Client: The target is a bacterial Cupin 2 conserved barrel domain-containing protein, possibly just one domain of it.

Target sequence: MQHSKPAPVFTDNRGSITDILAKVPLDAVTIIRSNKGVVRGNHYHKNTVQWIYLQSGRLKSLTQTGDAPVVAGILEPGDLLLTEALEKHAIIALEDSEFFVFTHGPRGGDGYEDDTYPLEIPLEAVEIKLQA

Starting nanobody, numbered sequentially along the chain: QVQLVESGGGLVQPGGSLRLSCVDSRSLVSTRVANWYRQAPGKERELVAALSISGRATYADSVKGRFTISRDNAKNTVYLQMRDLKPEDTAVYYCNLADVKRDISTPWGQGTQVTVSS

Backbone model:
């Protein structure tokens, strides 16, 4: 996964302009609202690539590729997280949150469920094993 | 409209047992991942146990060997059998049923209080 914070490309006395994504193909843009405590994901996709942009709130991300250790991250407003194809992921709302999902691949159409593979073990269980 | 009702909590002495129940009026138990979470005072809600659609159970290490998650599809009920309870297990326990393909889960209910004290 990649975690970044897009910076303004232009700023003046009228405000600023920030390009969240540029030069990438997209098939869908989805807005999601998660109430505090909601967990989404615990799956992976074979073909779908997703960017998550946090508009408001606070998210915890859990990602895992192959046999690598689970990586935990915290998203603040304005942060952008890439979840690649084959990357296992879960998103936990630490606060009431609103975020956009920019998708290349099946989403919002017939193919999203066909490209979504549930995990047998939730990433929370892998990540937290006795650590808190 | 999904209605989940947690029950079976109570006051119990250390070493005691309780069985929590989560009843789902809409027959989602057989088609979703079942989860039990708990939240102790001043702490964040944490995953305790999960039961996949295929029947594979997963536990937080703090409860492994003491807690058992199961489901009864005919009764639309998910259970959490708790044995050898410790003061650290004191919390409000919540269940939910997650459709991880669609990123949909049942909303949090009121939960059921478990208190372990002498």
């Amino acid at each position: 996964m990649q975690h970044s914070k897009p910076a303004p490309v232009f700023t003046d006395n009228r405000g600023s302009i920030t390009d969240i994504l540029a030069k990438v193909p997209l098939d869908a843009v989805t807005i999601i609202r998660s109430n505090k405590g909601v967990v989404r994901g615990n799956h992976y996709h074979k073909n779908t690539v997703q960017w998550i942009y946090l508009q408001s709130g606070r998210l915890k991300s859990l990602t895992q590729t192959g046999d690598a250790p689970v990586v935990a991250g915290i998203l603040e407003p304005g942060d952008l997280l890439l979840t690649e194809a084959l990357e296992k992921h879960a998103i936990i709302a630490l606060e009431d949150s609103e975020f956009f999902v920019f998708t290349h691949g099946p989403r919002g159409g017939d193919g999203y469920e066909d490209d979504t593979y549930p995990l047998e073990i939730p990433l929370e269980a892998v990540e937290i094993k006795l650590q808190a | 409209q999904v209605q989940l009702v947690e029950s079976g909590g109570g006051l119990v002495q250390p070493g005691g047992s309780l069985r929590l129940s989560c009843v789902d009026s809409r027959s989602l138990v057989s088609t979703r991942v079942a989860n039990w979470y708990r939240q102790a005072p001043g702490k964040e809600r944490e995953l305790v146990a999960a039961l996949s659609i295929s029947g594979r159970a997963t536990y937080a290490d703090s409860v492994k060997g003491r807690f058992t998650i199961s489901r009864d599809n005919a009764k639309n009920t998910v259970y959490l059998q708790m044995r050898d309870l410790k003061p650290e297990d004191t919390a409000v326990y919540y269940c939910n049923l997650a459709d991880v393909k669609r990123d949909i889960s049942t909303p949090w209910g009121q939960g059921t209080q478990v208190t372990v004290s002498s």

Consultant: All structures and outcomes here are computed, with effects on binding inferred from how the modelled interfaces score.

Client: What happens when the binder's CDR3 takes arginine 102 to tryptophan and aspartate 103 to histidine?

Consultant: The pair comes out far behind the starting design, with no reliable predicted placement. Arg102 originally forms a salt bridge with target Glu113, while Asp103 hydrogen-bonds to the target's Arg40, Gly41 and Tyr112. Bulky rings may disrupt this polar network, though neither mutation can be blamed individually.

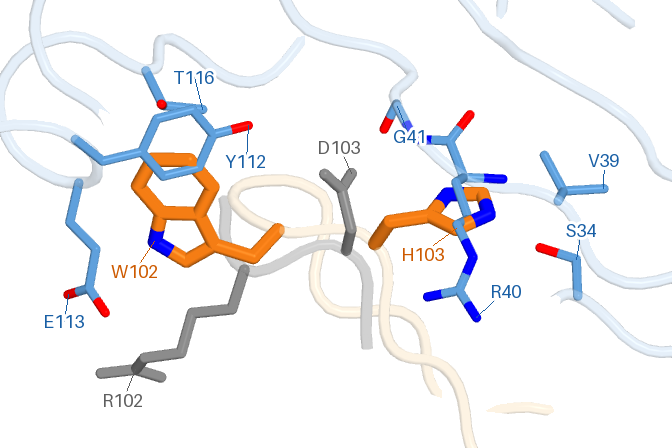
Arginine 102 to tryptophan and aspartate 103 to histidine, overlaid on the earlier pose near target Arg40, Gly41 and Glu113, with old side chains gray, new ones orange and target residues blue. Only one of the repeated predictions is pictured each time, with dashes for its possible hydrogen bonds; the discussion ignores those that don't recur across predictions.

Client: And valine 100 to proline, in the same loop?

Consultant: That is superior by the score and becomes the current lead. Proline keeps valine's contact with target Pro118 and its backbone hydrogen bond to His43, and adds contact with Asn42. The binder's Lys101 also gains a hydrogen bond to the backbone of target Thr116. The ring may hold CDR3 in a suitable shape.

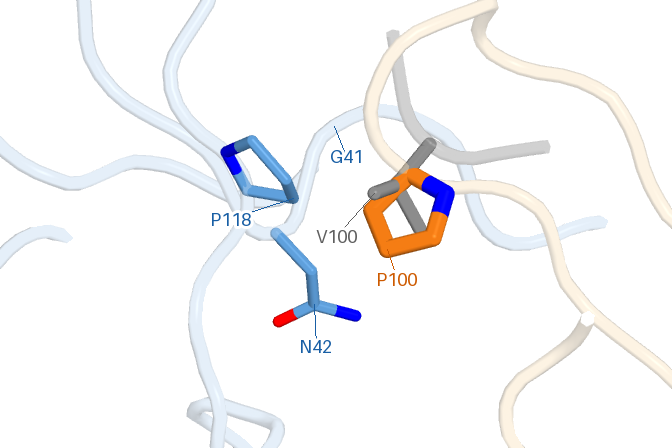
Valine 100 to proline, beside target Asn42 and Pro118.

Client: How about threonine 58 to arginine in CDR2, with arginine 102 to threonine?

Consultant: This step is far inferior by the score, and its docking is uncertain. In the current lead, Thr58 rests against target Ile121 and Ala125, and Arg102 against target Glu113. Putting a charge on a nonpolar patch could hurt, as could removing one beside a glutamate.

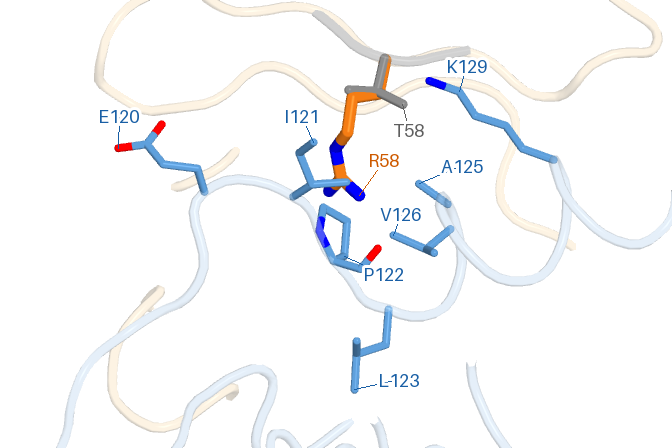
Threonine 58 to arginine, overlaid on the earlier pose near target Ile121, Ala125 and Lys129.

Client: What does serine 52 to threonine do in CDR2?

Consultant: It comes out behind in the prediction. Threonine still touches target Glu120 but loses serine's hydrogen bond to it, and the binder's Thr58 loses contact with target Ala125. The added methyl group may turn the hydroxyl away.

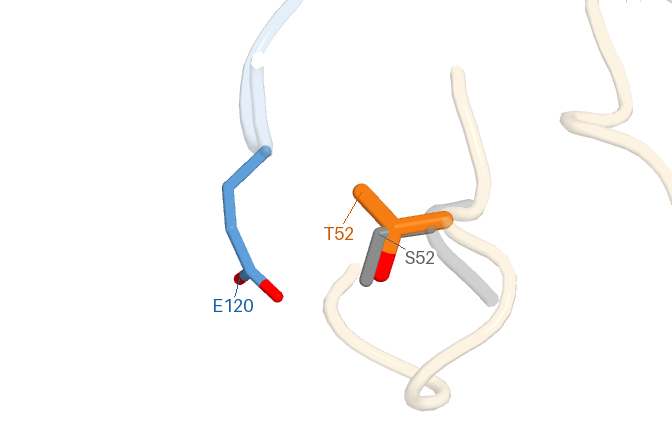
Serine 52 to threonine, next to target Glu120.

Client: Suppose we take proline 100 to glycine?

Consultant: The prediction puts it far behind, without a dependable pose. Glycine has no side chain to lay against target Asn42 and Pro118, and its flexibility probably loosens the backbone that bonds to target His43.

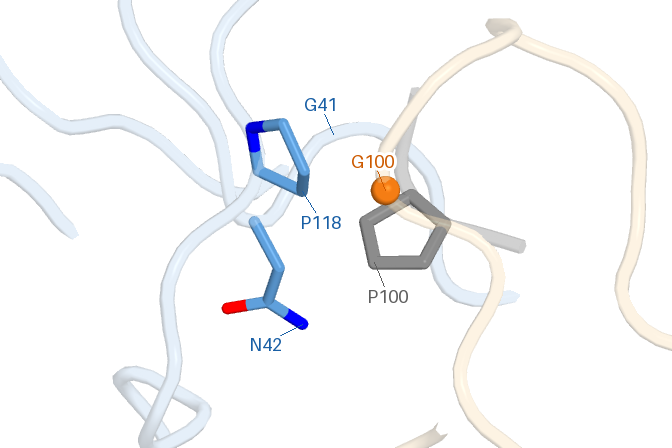
Proline 100 to glycine, near target Asn42 and Pro118.

Client: What about lysine 101 to alanine and arginine 102 to histidine, both in CDR3?

Consultant: Together they are far inferior by the score, leaving the binder's position unresolved. Lys101 lies along target Thr116 and Pro118 and hydrogen-bonds to the backbone of Glu113 and Thr116. Alanine lacks that reach, and histidine largely gives up the positive charge near target Glu113. Either loss might matter.

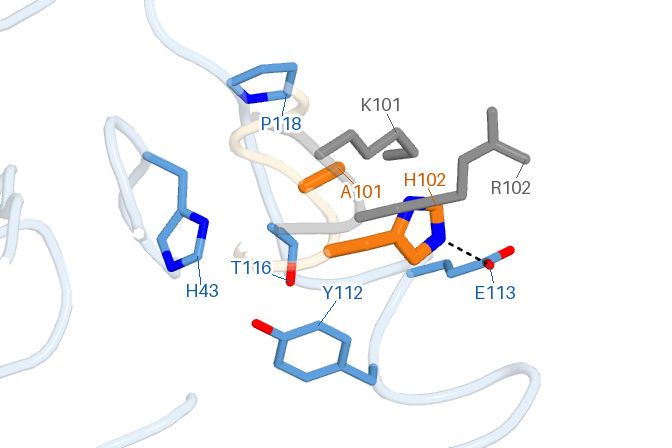
Lysine 101 to alanine and arginine 102 to histidine, near target Glu113, Thr116 and Pro118.

Client: And lysine 101 to isoleucine on its own?

Consultant: It lands far behind in the prediction, with no trustworthy arrangement. Isoleucine offers hydrocarbon surface for target Pro118, but no amino group for the backbone oxygens of Glu113 and Thr116. I infer that lysine's length and polar tip matter here.

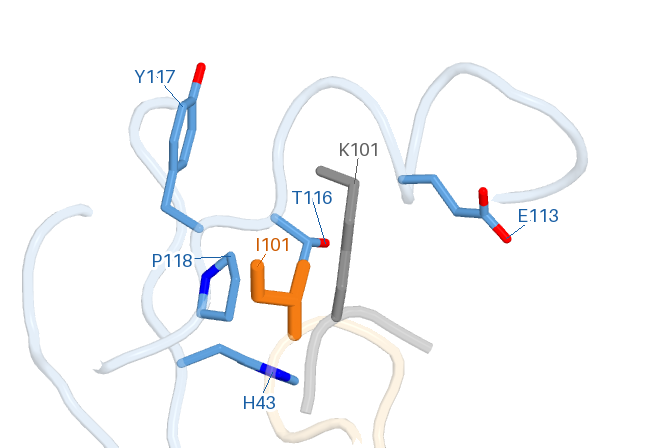
Lysine 101 to isoleucine, overlaid on the earlier pose near target Glu113, Thr116 and Pro118.

Client: How does serine 54 to proline fare in CDR2?

Consultant: By the score, it is inferior. Ser54 hydrogen-bonds to target Glu120, which proline only grazes, and the binder's Ser52 loses its bond to that glutamate too. A new salt bridge from binder Arg56 to the same residue apparently does not compensate.

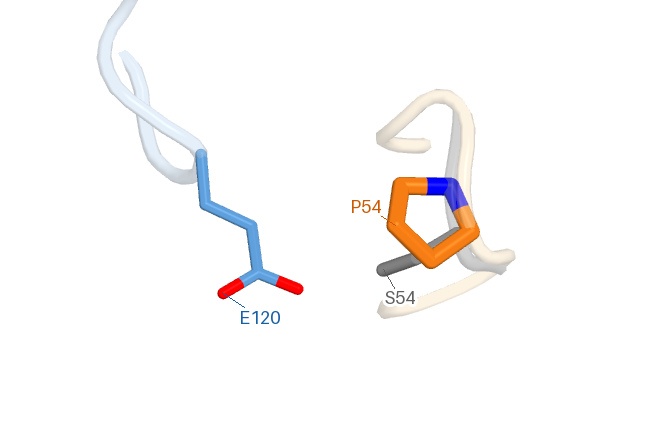
Serine 54 to proline, beside target Glu120.

Client: What if asparagine 35 to aspartate, in CDR1, accompanies proline 100 to glycine?

Consultant: That combination comes out far behind, and the model cannot place it with confidence. The binder's Asn35 only brushes target Pro122 in the current lead. Glycine at 100 already does this badly alone, so we learn little about aspartate beyond its failure to rescue the design.

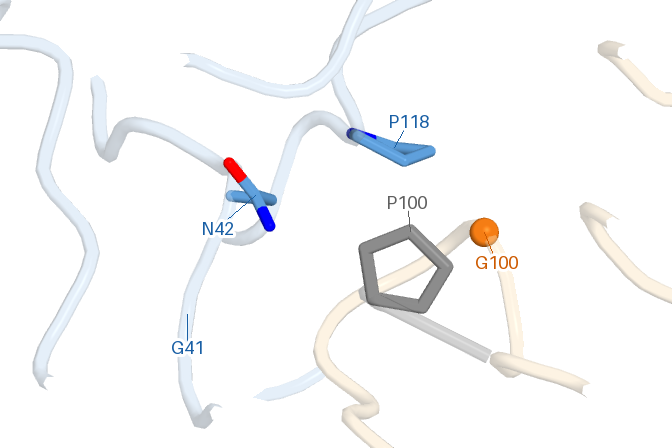
Proline 100 to glycine, overlaid on the earlier pose near target Asn42 and Pro118.

Client: And tyrosine 59 to tryptophan, in CDR2?

Consultant: It is about level by the score, so the current lead stays. Either ring makes only glancing contact with target Lys129. The binder's Thr58 gains a hydrogen bond to that lysine, with no clear benefit.

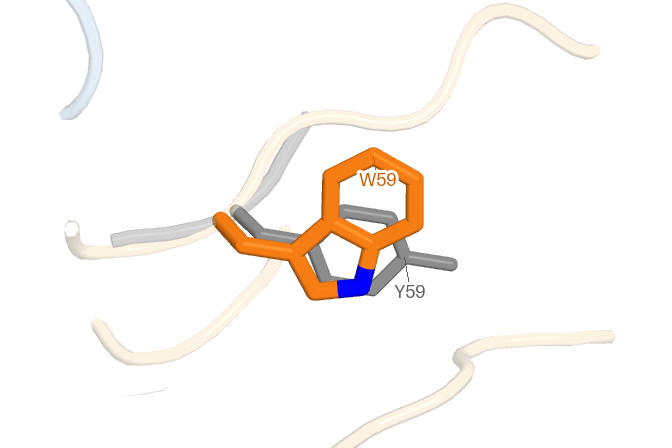
Tyrosine 59 to tryptophan, with no target residue close enough to draw.

Client: What comes of arginine 56 to glutamate in CDR2, plus aspartate 103 to lysine?

Consultant: The variant is far inferior by the score and has no convincing pose. In the current lead, Arg56 leans on target Ile121, and Asp103 hydrogen-bonds to the backbone of target Gly41. Reversing both charges could put glutamate near target Glu120 and lysine near target Arg40. Repulsion is plausible at either site.

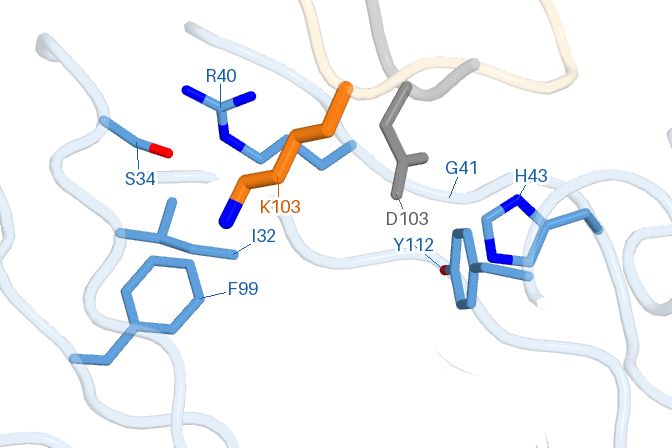
Aspartate 103 to lysine, overlaid on the earlier pose near target Arg40, Gly41 and His43.

Client: How about serine 52 to threonine together with proline 100 to tyrosine?

Consultant: This pair comes out ahead, and both mutations enter the current lead. Tyr100 keeps the contacts with target Asn42, His43 and Pro118 and extends to Pro122. Aromatic rings often sit well against prolines. In CDR2, positions 52 and 54 lose their hydrogen bonds to target Glu120, while Arg56 trades contact with target Ile121 for a salt bridge to Glu120. Since Thr52 alone is behind, tyrosine is the likelier source of the gain, though it is not tested separately.

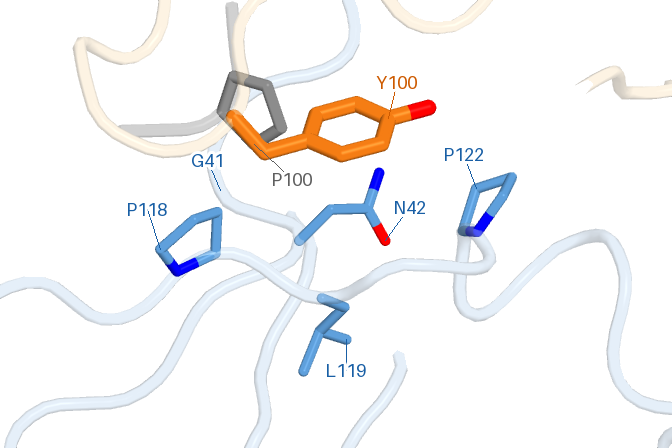
Proline 100 to tyrosine, near target Asn42, Pro118 and Pro122.

Client: What does lysine 101 to leucine do on that background?

Consultant: It falls far behind in the prediction, and the binder adopts a different pose. Leucine meets target Arg107, Gly108 and Tyr112, with a backbone hydrogen bond to Glu113, while lysine's contacts with target Thr116 and Pro118 disappear. As with isoleucine, hydrocarbon alone seems unable to anchor the loop in its original place.

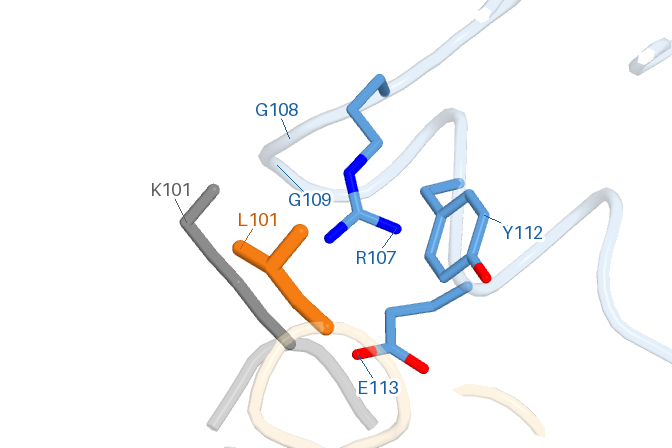
Lysine 101 to leucine, with the old binder overlaid on the new pose near target Arg107, Tyr112 and Glu113.

Client: And threonine 58 to tyrosine with tyrosine 59 to histidine?

Consultant: The score rates this step superior, and both mutations carry forward. Where Thr58 touches target Ile121, Tyr58 lies against target Ala125 and Lys129. Its broad ring may cover that surface better. Position 59 has no persistent target contact before or after, but the two effects cannot be separated.

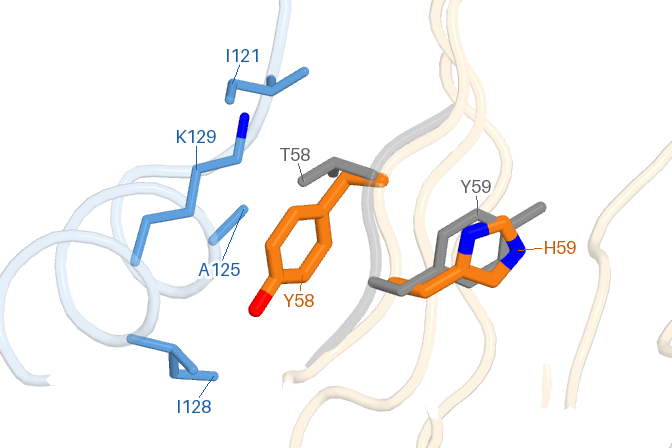
Threonine 58 to tyrosine and tyrosine 59 to histidine, near target Ile121, Ala125 and Lys129.

Client: What about threonine 31 to serine, in CDR1?

Consultant: Serine comes out ahead and joins the current lead. Neither side chain consistently touches the target, and the binder's Arg56 loses its salt bridge to target Glu120. The contacts do not explain this gain.

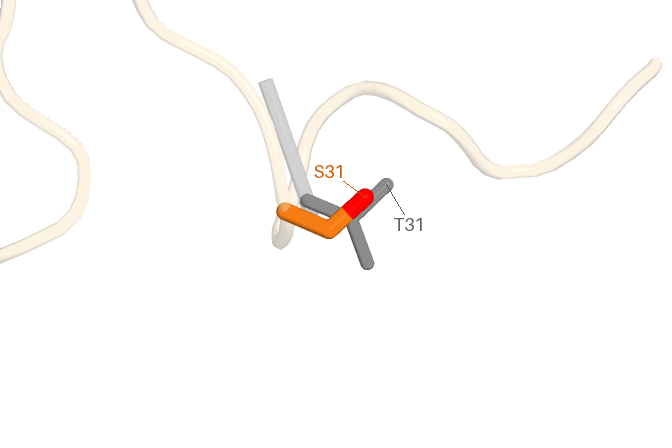
Threonine 31 to serine, with no target residue close enough to draw.

Client: How does tyrosine 100 to threonine compare?

Consultant: It is far inferior by the score, with no reliable placement. Threonine is probably too short to span target Asn42, Pro118 and Pro122. Similarly sized valine does hold a pose in the starting design, so polarity or the changed background may also contribute.

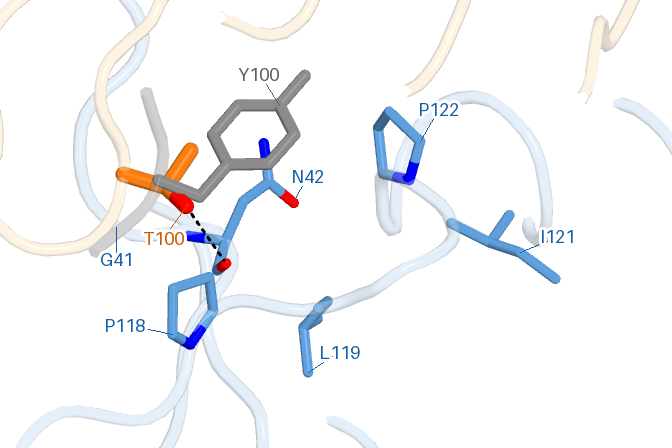
Tyrosine 100 to threonine, near target Asn42, Pro118 and Pro122.

Client: And tyrosine 100 to glycine?

Consultant: The prediction leaves it far behind, its pose in doubt. Removing the ring takes away the surface that meets target Asn42, Pro118 and Pro122. This echoes the earlier glycine result and suggests the position needs a side chain with nonpolar bulk.

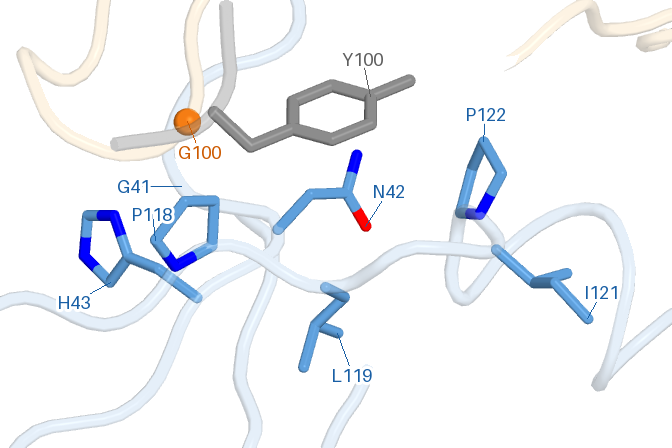
Tyrosine 100 to glycine, near target Asn42, His43, Pro118 and Pro122.

Client: Which design is best overall?

Consultant: The one carrying threonine 31 to serine, serine 52 to threonine, threonine 58 to tyrosine, tyrosine 59 to histidine and valine 100 to tyrosine. It is far superior to the start by the score, with a confidently predicted interface.

Its sequence is: QVQLVESGGGLVQPGGSLRLSCVDSRSLVSSRVANWYRQAPGKERELVAALTISGRAYHADSVKGRFTISRDNAKNTVYLQMRDLKPEDTAVYYCNLADYKRDISTPWGQGTQVTVSS

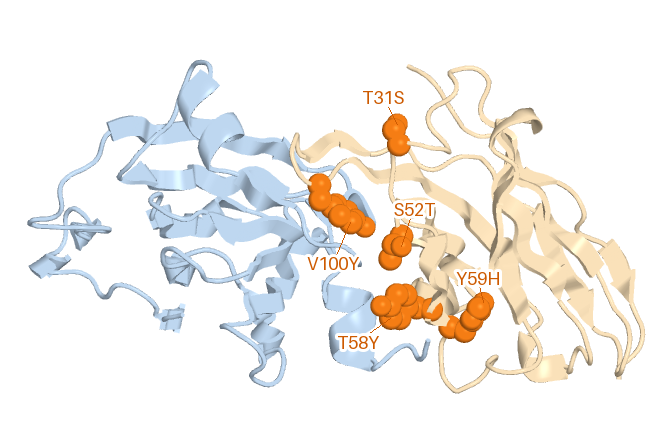
The whole final complex, with the target pale blue, the binder pale orange and side chains that differ from the start as orange spheres.

Client: What does this target want from a binder?

Consultant: In CDR3, the predictions favor nonpolar bulk at 100 against target Asn42 and Pro118, with tyrosine also reaching Pro122. They favor lysine at 101 for bonding to the backbone of target Glu113 and Thr116. Arg102 beside target Glu113 and Asp103 beside target Arg40 and Gly41 look worth keeping, although they are only ever changed in pairs of mutations.

In CDR2, they favor Tyr58 paired with His59. In the final model, the tyrosine contacts target Ile121 and Leu130 through Ala132, and the histidine's backbone bonds to that of target Gln131. The binder's framework contributes too, with Tyr37 bonding to target Glu124, Leu47 resting on target Ala125 and Trp108 meeting target Gly37.

The predictions argue against glycine or threonine at 100, branched hydrocarbons at 101, proline at 54, and reversing the charges at 56 and 103 together. Hydrogen bonds to target Glu120 appear negotiable, but the top-scoring designs all keep the CDR3 contacts around target His43, Glu113 and Pro118.